# Design review: a minibinder against an Enterococcus DUF1659 domain-containing protein

A phenylalanine on a strand is the landmark of this site on the DUF1659 domain-containing protein from Enterococcus. Polar side chains and backbone groups flank it, and the site continues across a largely hydrophobic helix face to a loop bearing a second phenylalanine.

Target sequence, possibly one domain of the protein: MKLHKQTKLTAQLTIVGEEKPQKQTFANVIENPEGTAIMALGEVMASFDPENTSVASMIETVEFEHTN

Starting minibinder, 93 residues: SKKEIKKEEKEILKKIDKLEDKLEDYKEKNPDDKDLGKKIKKIKKLLGEGKDILIAVFQFQIKKKNSDALFKKAAKIFKEIREEFKEVAKEAQ

Co-folded model of the target and the binder:
């Protein structure tokens, strides 16, 4: 039996003057969020440092458990 | 878990507090600038509205309800905050 365990969204944030993107996670999302809602969350996360930060990408990580 | 959701909520609310602290610093450095004070007051009102929406997002996550519409609503408000904040930061130099 396949059971949904978690959906995690990770914002990859471009920071002015930094080569490495910063990551910020939102770990408790219900299964199958819309792509536009995923991108909306990323824009909110980038808005906490308005002068220096923009969204590079959003990563969706889904965990399933298989049991007998 | 409910504990993880509340931790995420606390972290986001701290980031909002940090933005409010920056706005107070701008205000303190420009006490006689009436127009800047008006813009800062507007941003603080928008931050309150954004905060309420994000609290609702966390309640939906606790109740295992879909929060896609709330994410989109928050994005509209935080886009306006971002635009207004950039103007304030430029004027407060």
């Amino acid at each position: 039996m396949k059971l949904h365990k978690q959906t995690k969204l990770t914002a990859q944030l471009t920071i002015v003057g930094e080569e490495k993107p910063q990551k910020q996670t939102f770990a408790n999302v219900i299964e199958n969020p819309e792509g536009t809602a995923i991108m909306a969350l990323g824009e909110v996360m980038a808005s906490f440092d308005p002068e220096n930060t923009s969204v590079a990408s959003m990563i969706e990580t889904v965990e399933f458990e298989h049991t007998n | 878990s409910k504990k993880e959701i509340k931790k995420e909520e606390k972290e986001i609310l701290k980031k909002i507090d940090k933005l409010e602290d920056k706005l107070e610093d701008y205000k303190e450095k420009n006490p006689d600038d009436k127009d800047l004070g008006k813009k800062i007051k507007k941003i603080k009102k928008l931050l309150g509205e954004g905060k309420d929406i994000l609290i609702a997002v966390f309640q939906f996550q606790i109740k295992k309800k879909n929060s896609d519409a709330l994410f989109k609503k928050a994005a509209k408000i935080f886009k306006e905050i971002r635009e207004e904040f950039k103007e304030v930061a430029k004027e407060a130099q």

At the start, binder helix 1 runs past target Asn28, Phe26 and Phe48, helix 2 rests on target Phe26 and Val44, and helix 3 follows the target from Pro33 to Glu51. All structures and binding effects described here are computed rather than measured. Each mutant is compared with the parent sequence, meaning the best design up to that point.

1. Arg82Ala is predicted to improve binding. In binder helix 3, the arginine lies against target Pro50 and hydrogen-bonds to the Thr53 backbone. Alanine gives up that bond but touches both Ser47 and Pro50, suggesting that a small side chain fits this spot better. Contacts also shift in helix 1, where binder Glu4 gains a salt bridge to target Lys8. The swap enters the parent sequence.

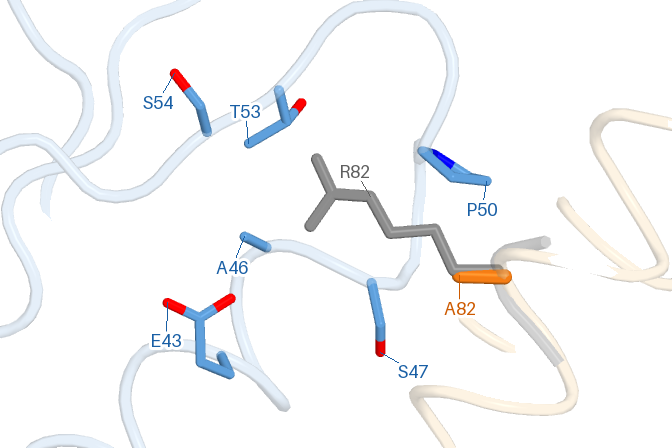
Arg82Ala, with the old side chain gray, the new one orange, and target residues including Ser47, Pro50 and Thr53 blue. The close-ups each come from a single predicted structure, whose polar contacts are dashed; the description keeps to bonds found in a majority of the models.

2. Lys64Gly leaves predicted binding about the same. This binder loop lysine rests on target Asn28, whereas glycine only grazes Asn28 and Ile30. The lysine's contact appears dispensable, and the parent sequence stays as it is.

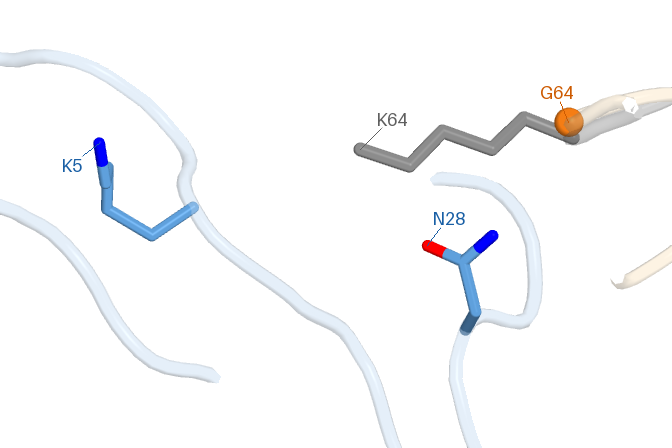
Lys64Gly beside target Lys5 and Asn28.

3. Glu8Asp + Ile62Ala is predicted to be harmless, but brings no gain and is not kept. In helix 1, the shorter acid retains hydrogen bonds to target Thr25 and the Ala27 backbone, along with packing against Phe26. Binder position 62 only brushes target Asn28 with either side chain.

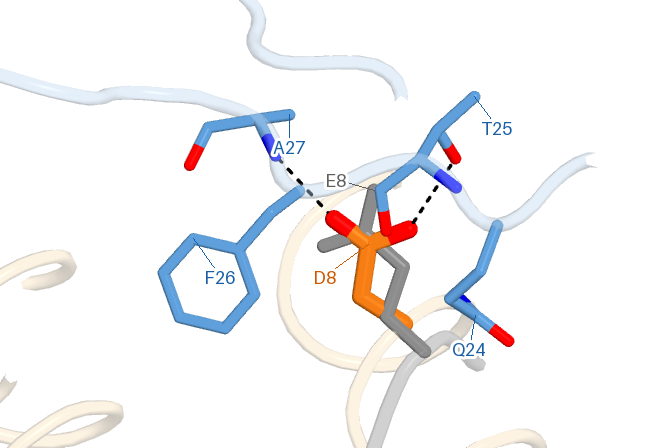
Glu8Asp along target Gln24, Thr25, Phe26 and Ala27.

4. With Asp68Asn, predicted binding is weaker, and the swap is dropped. The helix 3 aspartate sits near the like charge of target Glu34, a repulsion the amide would relieve. However, asparagine loses the hydrogen bond to the Glu34 backbone and the contact with target Pro33, which may matter more.

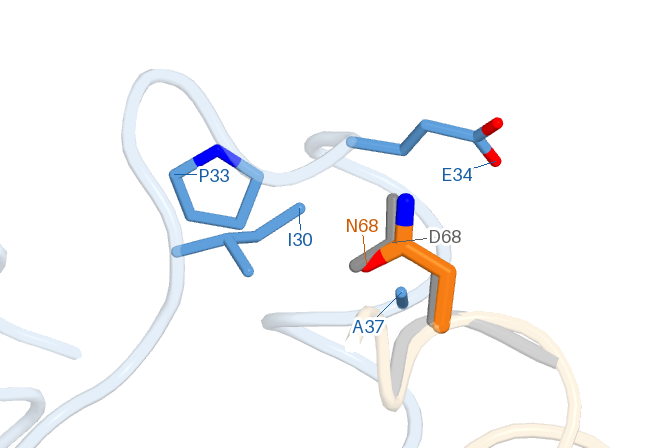
Asp68Asn near target Pro33, Glu34 and Ala37.

5. Ile16Leu + Gln61Glu gives a large predicted loss and is discarded. In the parent sequence, Ile16 in helix 1 meets target Phe48, while Gln61 in helix 2 hydrogen-bonds to the target's Ala27 backbone. The mutant cannot be placed reliably, so its contacts are unknown. Replacing a hydrogen-bond donor with a charge could be costly, but neither swap is isolated.

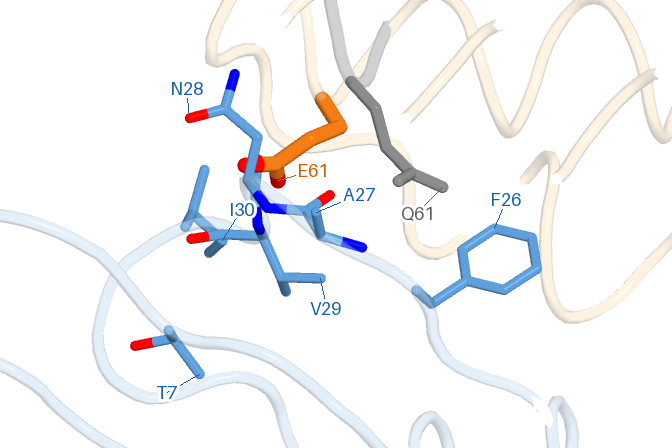
Gln61Glu, laid onto the earlier design's pose, near target Phe26, Ala27 and Asn28.

6. Lys15Leu + Phe58Met is predicted to impair binding. Leucine in helix 1 still touches target Phe48 but cannot make the lysine's hydrogen bond to Gln24. Methionine in helix 2 still meets target Phe26, though without an aromatic ring. Either change could account for the loss, and neither is kept.

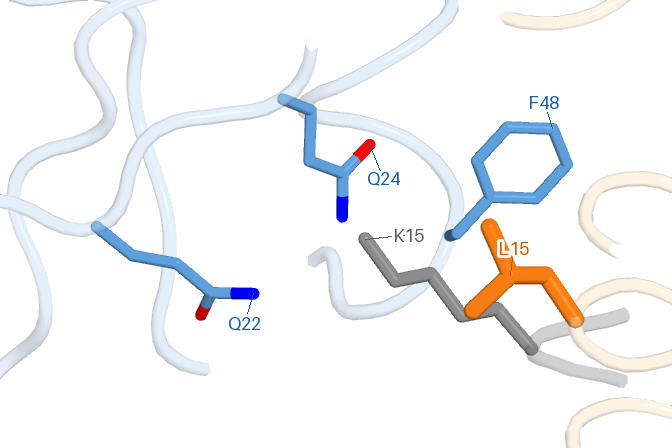
Lys15Leu with target Gln22, Gln24 and Phe48.

7. Leu54Val + Lys65Val brings a predicted loss and is set aside. Binder Leu54 reaches target Phe48 from helix 2, while the shorter valine finds no consistent partner. Binder loop position 65 only skims target Ile30 before and after. Lost reach at 54 is a plausible cause, although the pairing leaves that open.

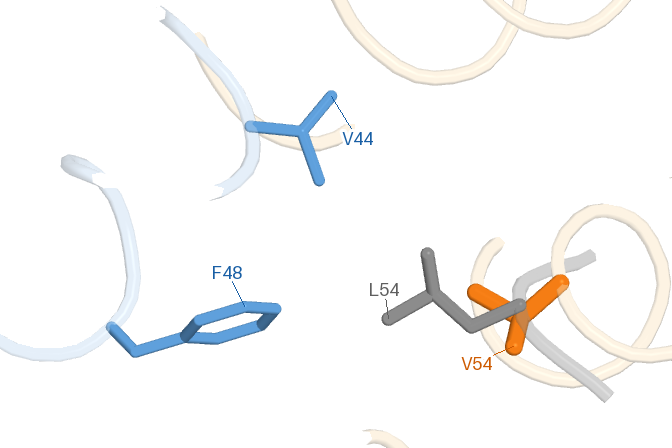
Leu54Val facing target Val44 and Phe48.

8. Ala89Lys makes little difference to predicted binding. Near the end of helix 3, lysine turns a glancing contact with target Glu51 into a salt bridge. Such peripheral pairs often add little because water competes for both charges, and binder Ile12 also loses some packing. The parent sequence stands.

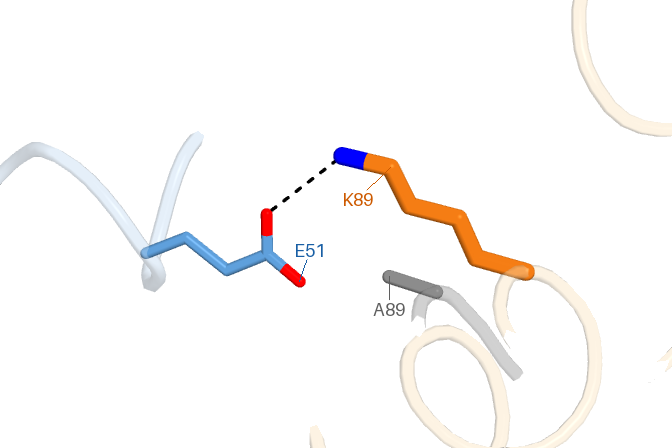
Ala89Lys beside target Glu51.

9. For Ile12Val + Lys64Gly, predicted binding is stronger, and both swaps join the parent sequence. Valine in helix 1 touches the same target residues as isoleucine: Gln24, Phe26, Met45 and Phe48. Glycine again loosens the loop's contact with target Asn28. Since Lys64Gly alone is neutral, the gain appears to need Val12, alone or in combination. A smaller side chain may let its neighbours settle, as binder Leu54 now reaches target Val44 and binder Gln61 bonds to the target's Asn28 backbone.

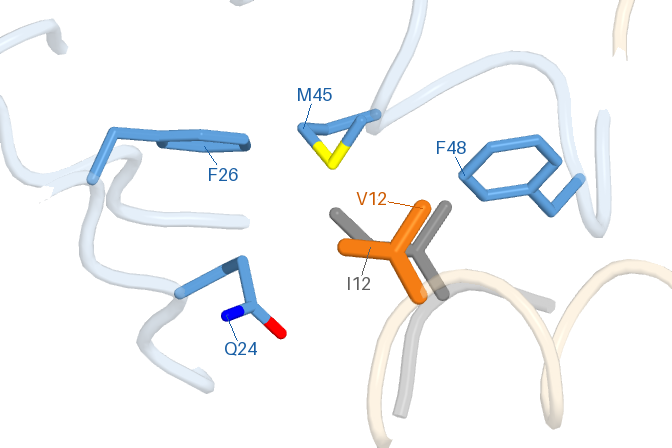
Ile12Val among target Gln24, Phe26, Met45 and Phe48.

10. Gln61Phe + Lys86Leu is predicted to be very harmful and is rejected. Phenylalanine lies against target Phe26 and Val29 but forfeits the glutamine's hydrogen bonds to the backbone of Ala27 and Asn28. In helix 3, leucine keeps the lysine's contact with target Pro50 and adds Glu51. This mutant cannot separate the two effects.

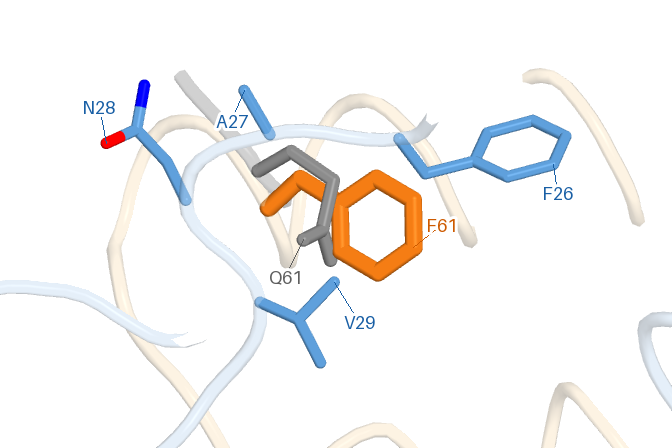
Gln61Phe against target Phe26, Ala27, Asn28 and Val29.

11. Gln61Phe alone also produces a large predicted loss, so it is damaging without Lys86Leu. The same hydrogen bonds disappear, and binder Glu4 and Glu8 lose their links to target Lys8 and Thr25, respectively. Added hydrophobic contact seems a poor substitute for an amide that satisfies the target's backbone. Glutamine stays.

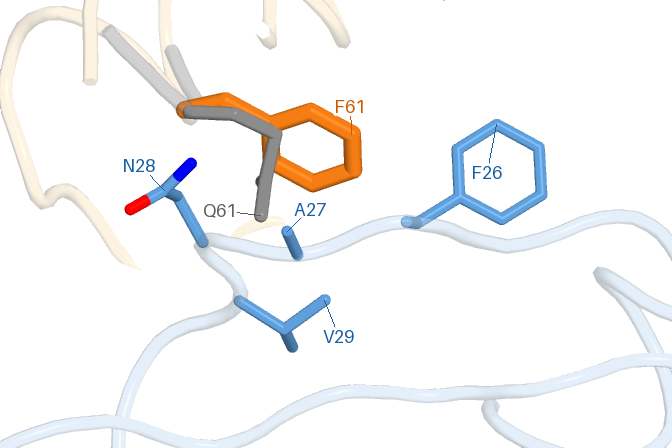
Gln61Phe with the target stretch from Phe26 to Val29.

12. Glu8Asp is predicted to be harmful and is not adopted. Aspartate holds the target's Ala27 backbone but loses the Thr25 hydrogen bond and the glutamate's packing along the strand. In mutant 3 it keeps more of these contacts, so the cost of a shorter acid apparently depends on the surrounding binder sequence.

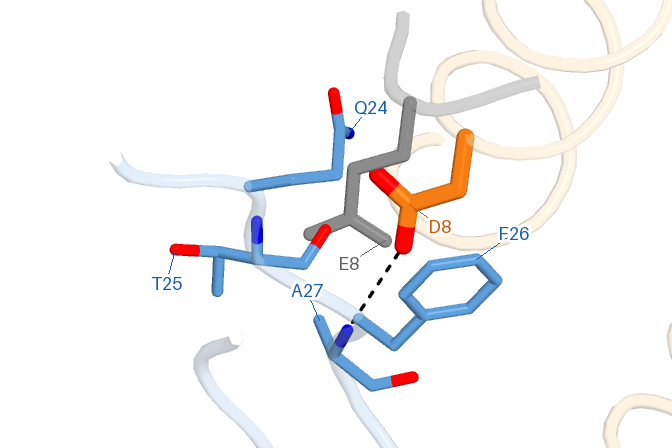
Glu8Asp beside the target strand from Gln24 to Ala27.

13. Predicted binding is much weaker with Leu19Ile + Asn66Arg. Isoleucine in helix 1 meets target Phe48 more fully than leucine does, and the loop arginine keeps the contact with target Ile30 while adding a bond to the Asn32 backbone. These local contacts do not explain the result. Elsewhere, binder Leu54 loses target Phe48 and binder Gln61 loses its bond to the target's Asn28 backbone, which may contribute. Both swaps are dropped.

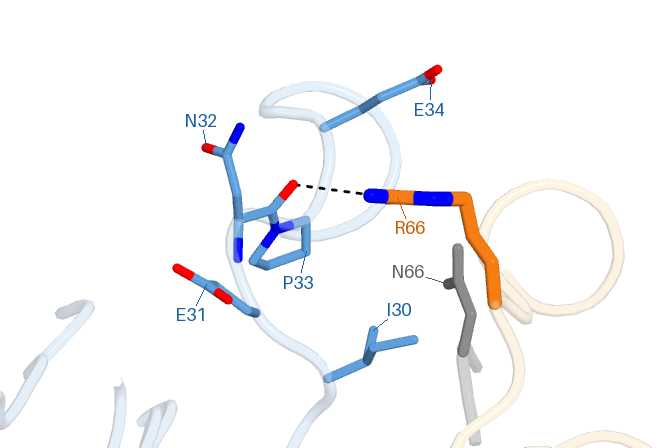
Asn66Arg along the target loop from Ile30 to Glu34.

14. Lys15Gln + Asn66Ile is predicted to impair binding severely and goes no further. Glutamine preserves the contact with target Phe48, while the binder loop trades its packing on target Ile30 for a backbone-to-backbone bond with Asn28. Both mutants that replace binder Asn66 fare badly, but each carries a second swap, so its importance remains an inference.

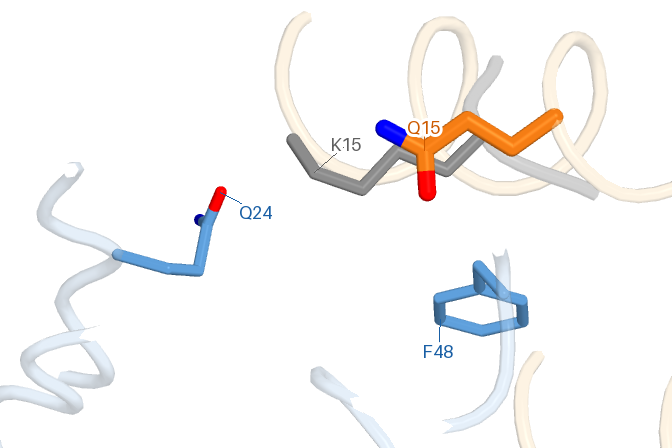
Lys15Gln near target Gln24 and Phe48.

15. Ala89Val is predicted to be neutral and is not retained. Valine makes fuller contact with target Glu51 than alanine does. As with lysine here, extra contact at this end of helix 3 seems to count for little.

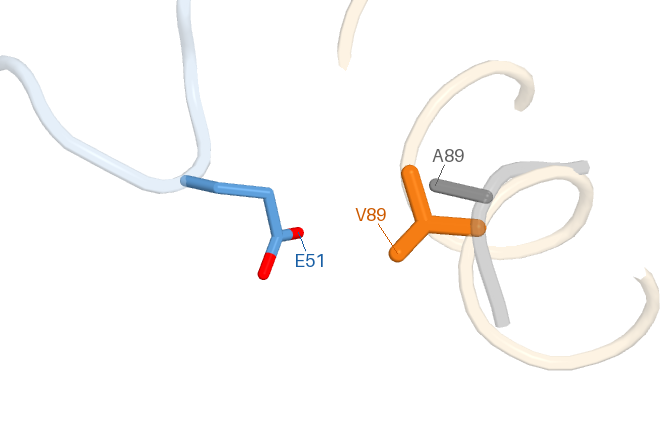
Ala89Val next to target Glu51.

16. Glu11Gln + Ala75Leu causes a large predicted loss, leaving the parent sequence in place. Before the swaps, Glu11 in helix 1 hydrogen-bonds to target Gln24, and Ala75 in helix 3 sits against target Ala40. No dependable bound arrangement emerges for the mutant. Leucine may be too bulky where the helices meet, though an effect of Glu11Gln cannot be excluded.

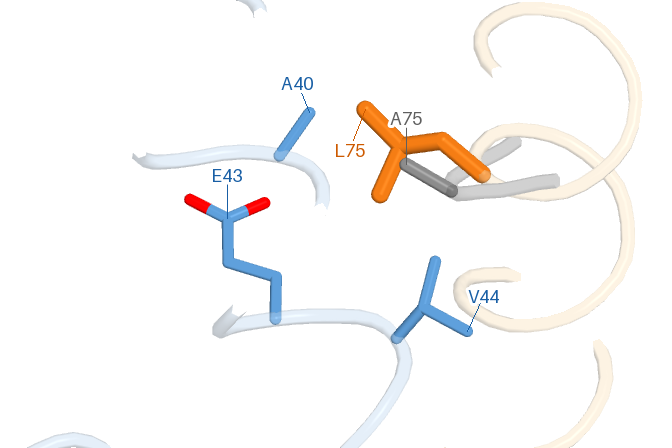
Ala75Leu facing target Ala40, Glu43 and Val44.

17. With Glu8Ile + Leu19His, predicted binding is far weaker, and both helix 1 swaps are discarded. The mutant's placement is too uncertain to assign contacts. An isoleucine side chain cannot reproduce the glutamate's hydrogen bonds to target Thr25 and Ala27, and histidine puts a polar ring where leucine grazes target Ser47 and Phe48. Either could be responsible.

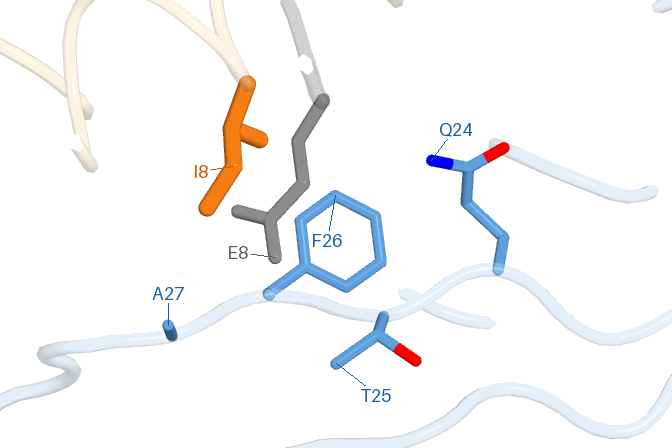
Glu8Ile with target Gln24, Thr25, Phe26 and Ala27.

18. Glu8Asp + Phe78Ile is predicted to be very harmful and is not kept. Aspartate again misses target Thr25. In helix 3, isoleucine retains the phenylalanine's contacts with target Val44 and Phe48 and adds Ser47. The loss exceeds that of Glu8Asp alone, suggesting that the aromatic ring fills this patch better, at least in this pairing.

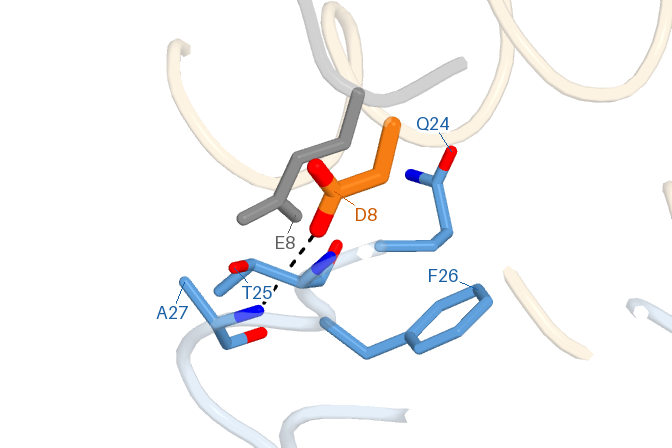
Glu8Asp opposite target residues Gln24 through Ala27.

19. Lys86Tyr leaves predicted binding essentially unchanged. The helix 3 lysine lies against target Pro50, whereas tyrosine only brushes Glu51. Binder Gln61 also loses its bond to the target's Asn28 backbone, so that bond alone seems not to be decisive. The swap is not carried forward.

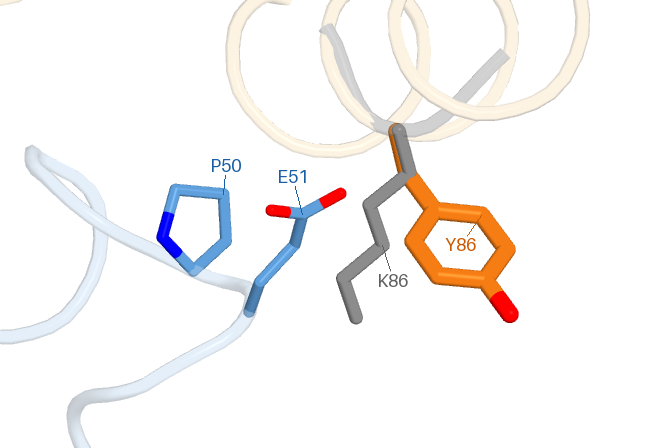
Lys86Tyr near target Pro50 and Glu51.

The best design overall is mutant 9, which carries Ile12Val + Lys64Gly + Arg82Ala. Its predicted binding is much stronger than that of the starting design, and its interface is modelled with confidence.

Final sequence: SKKEIKKEEKEVLKKIDKLEDKLEDYKEKNPDDKDLGKKIKKIKKLLGEGKDILIAVFQFQIKGKNSDALFKKAAKIFKEIAEEFKEVAKEAQ

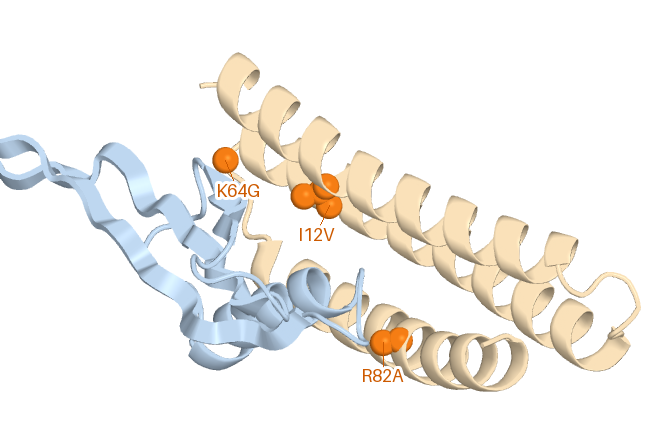
The whole final complex, with the target pale blue, the binder pale orange, and the swaps Ile12Val, Lys64Gly and Arg82Ala marked by orange spheres.

The predictions favor a binder that pairs polar groups with the target's strand and covers the neighbouring hydrophobic surface. Along target Thr25 to Asn28, that means an amide at binder position 61 and a long acid at position 8, both supported by single swaps. Aspartate is likewise preferred to asparagine at binder position 68, despite the nearby charge of target Glu34.

Around target Phe26, Val44 and Phe48, the favored binder side chains are a compact Val12, a longer Leu54, and aromatic Phe58 and Phe78. Alanine suits binder position 82 beside target Pro50, and probably position 75 opposite target Ala40. Apart from position 82, these packing preferences rest on paired swaps and are less certain, as is the case for keeping binder Lys15 and Asn66. The predictions argue against replacing the strand's hydrogen-bond partners with hydrophobic groups and, more tentatively, against adding bulk where the helices meet. They show no benefit from the swaps tried at binder positions 86 and 89.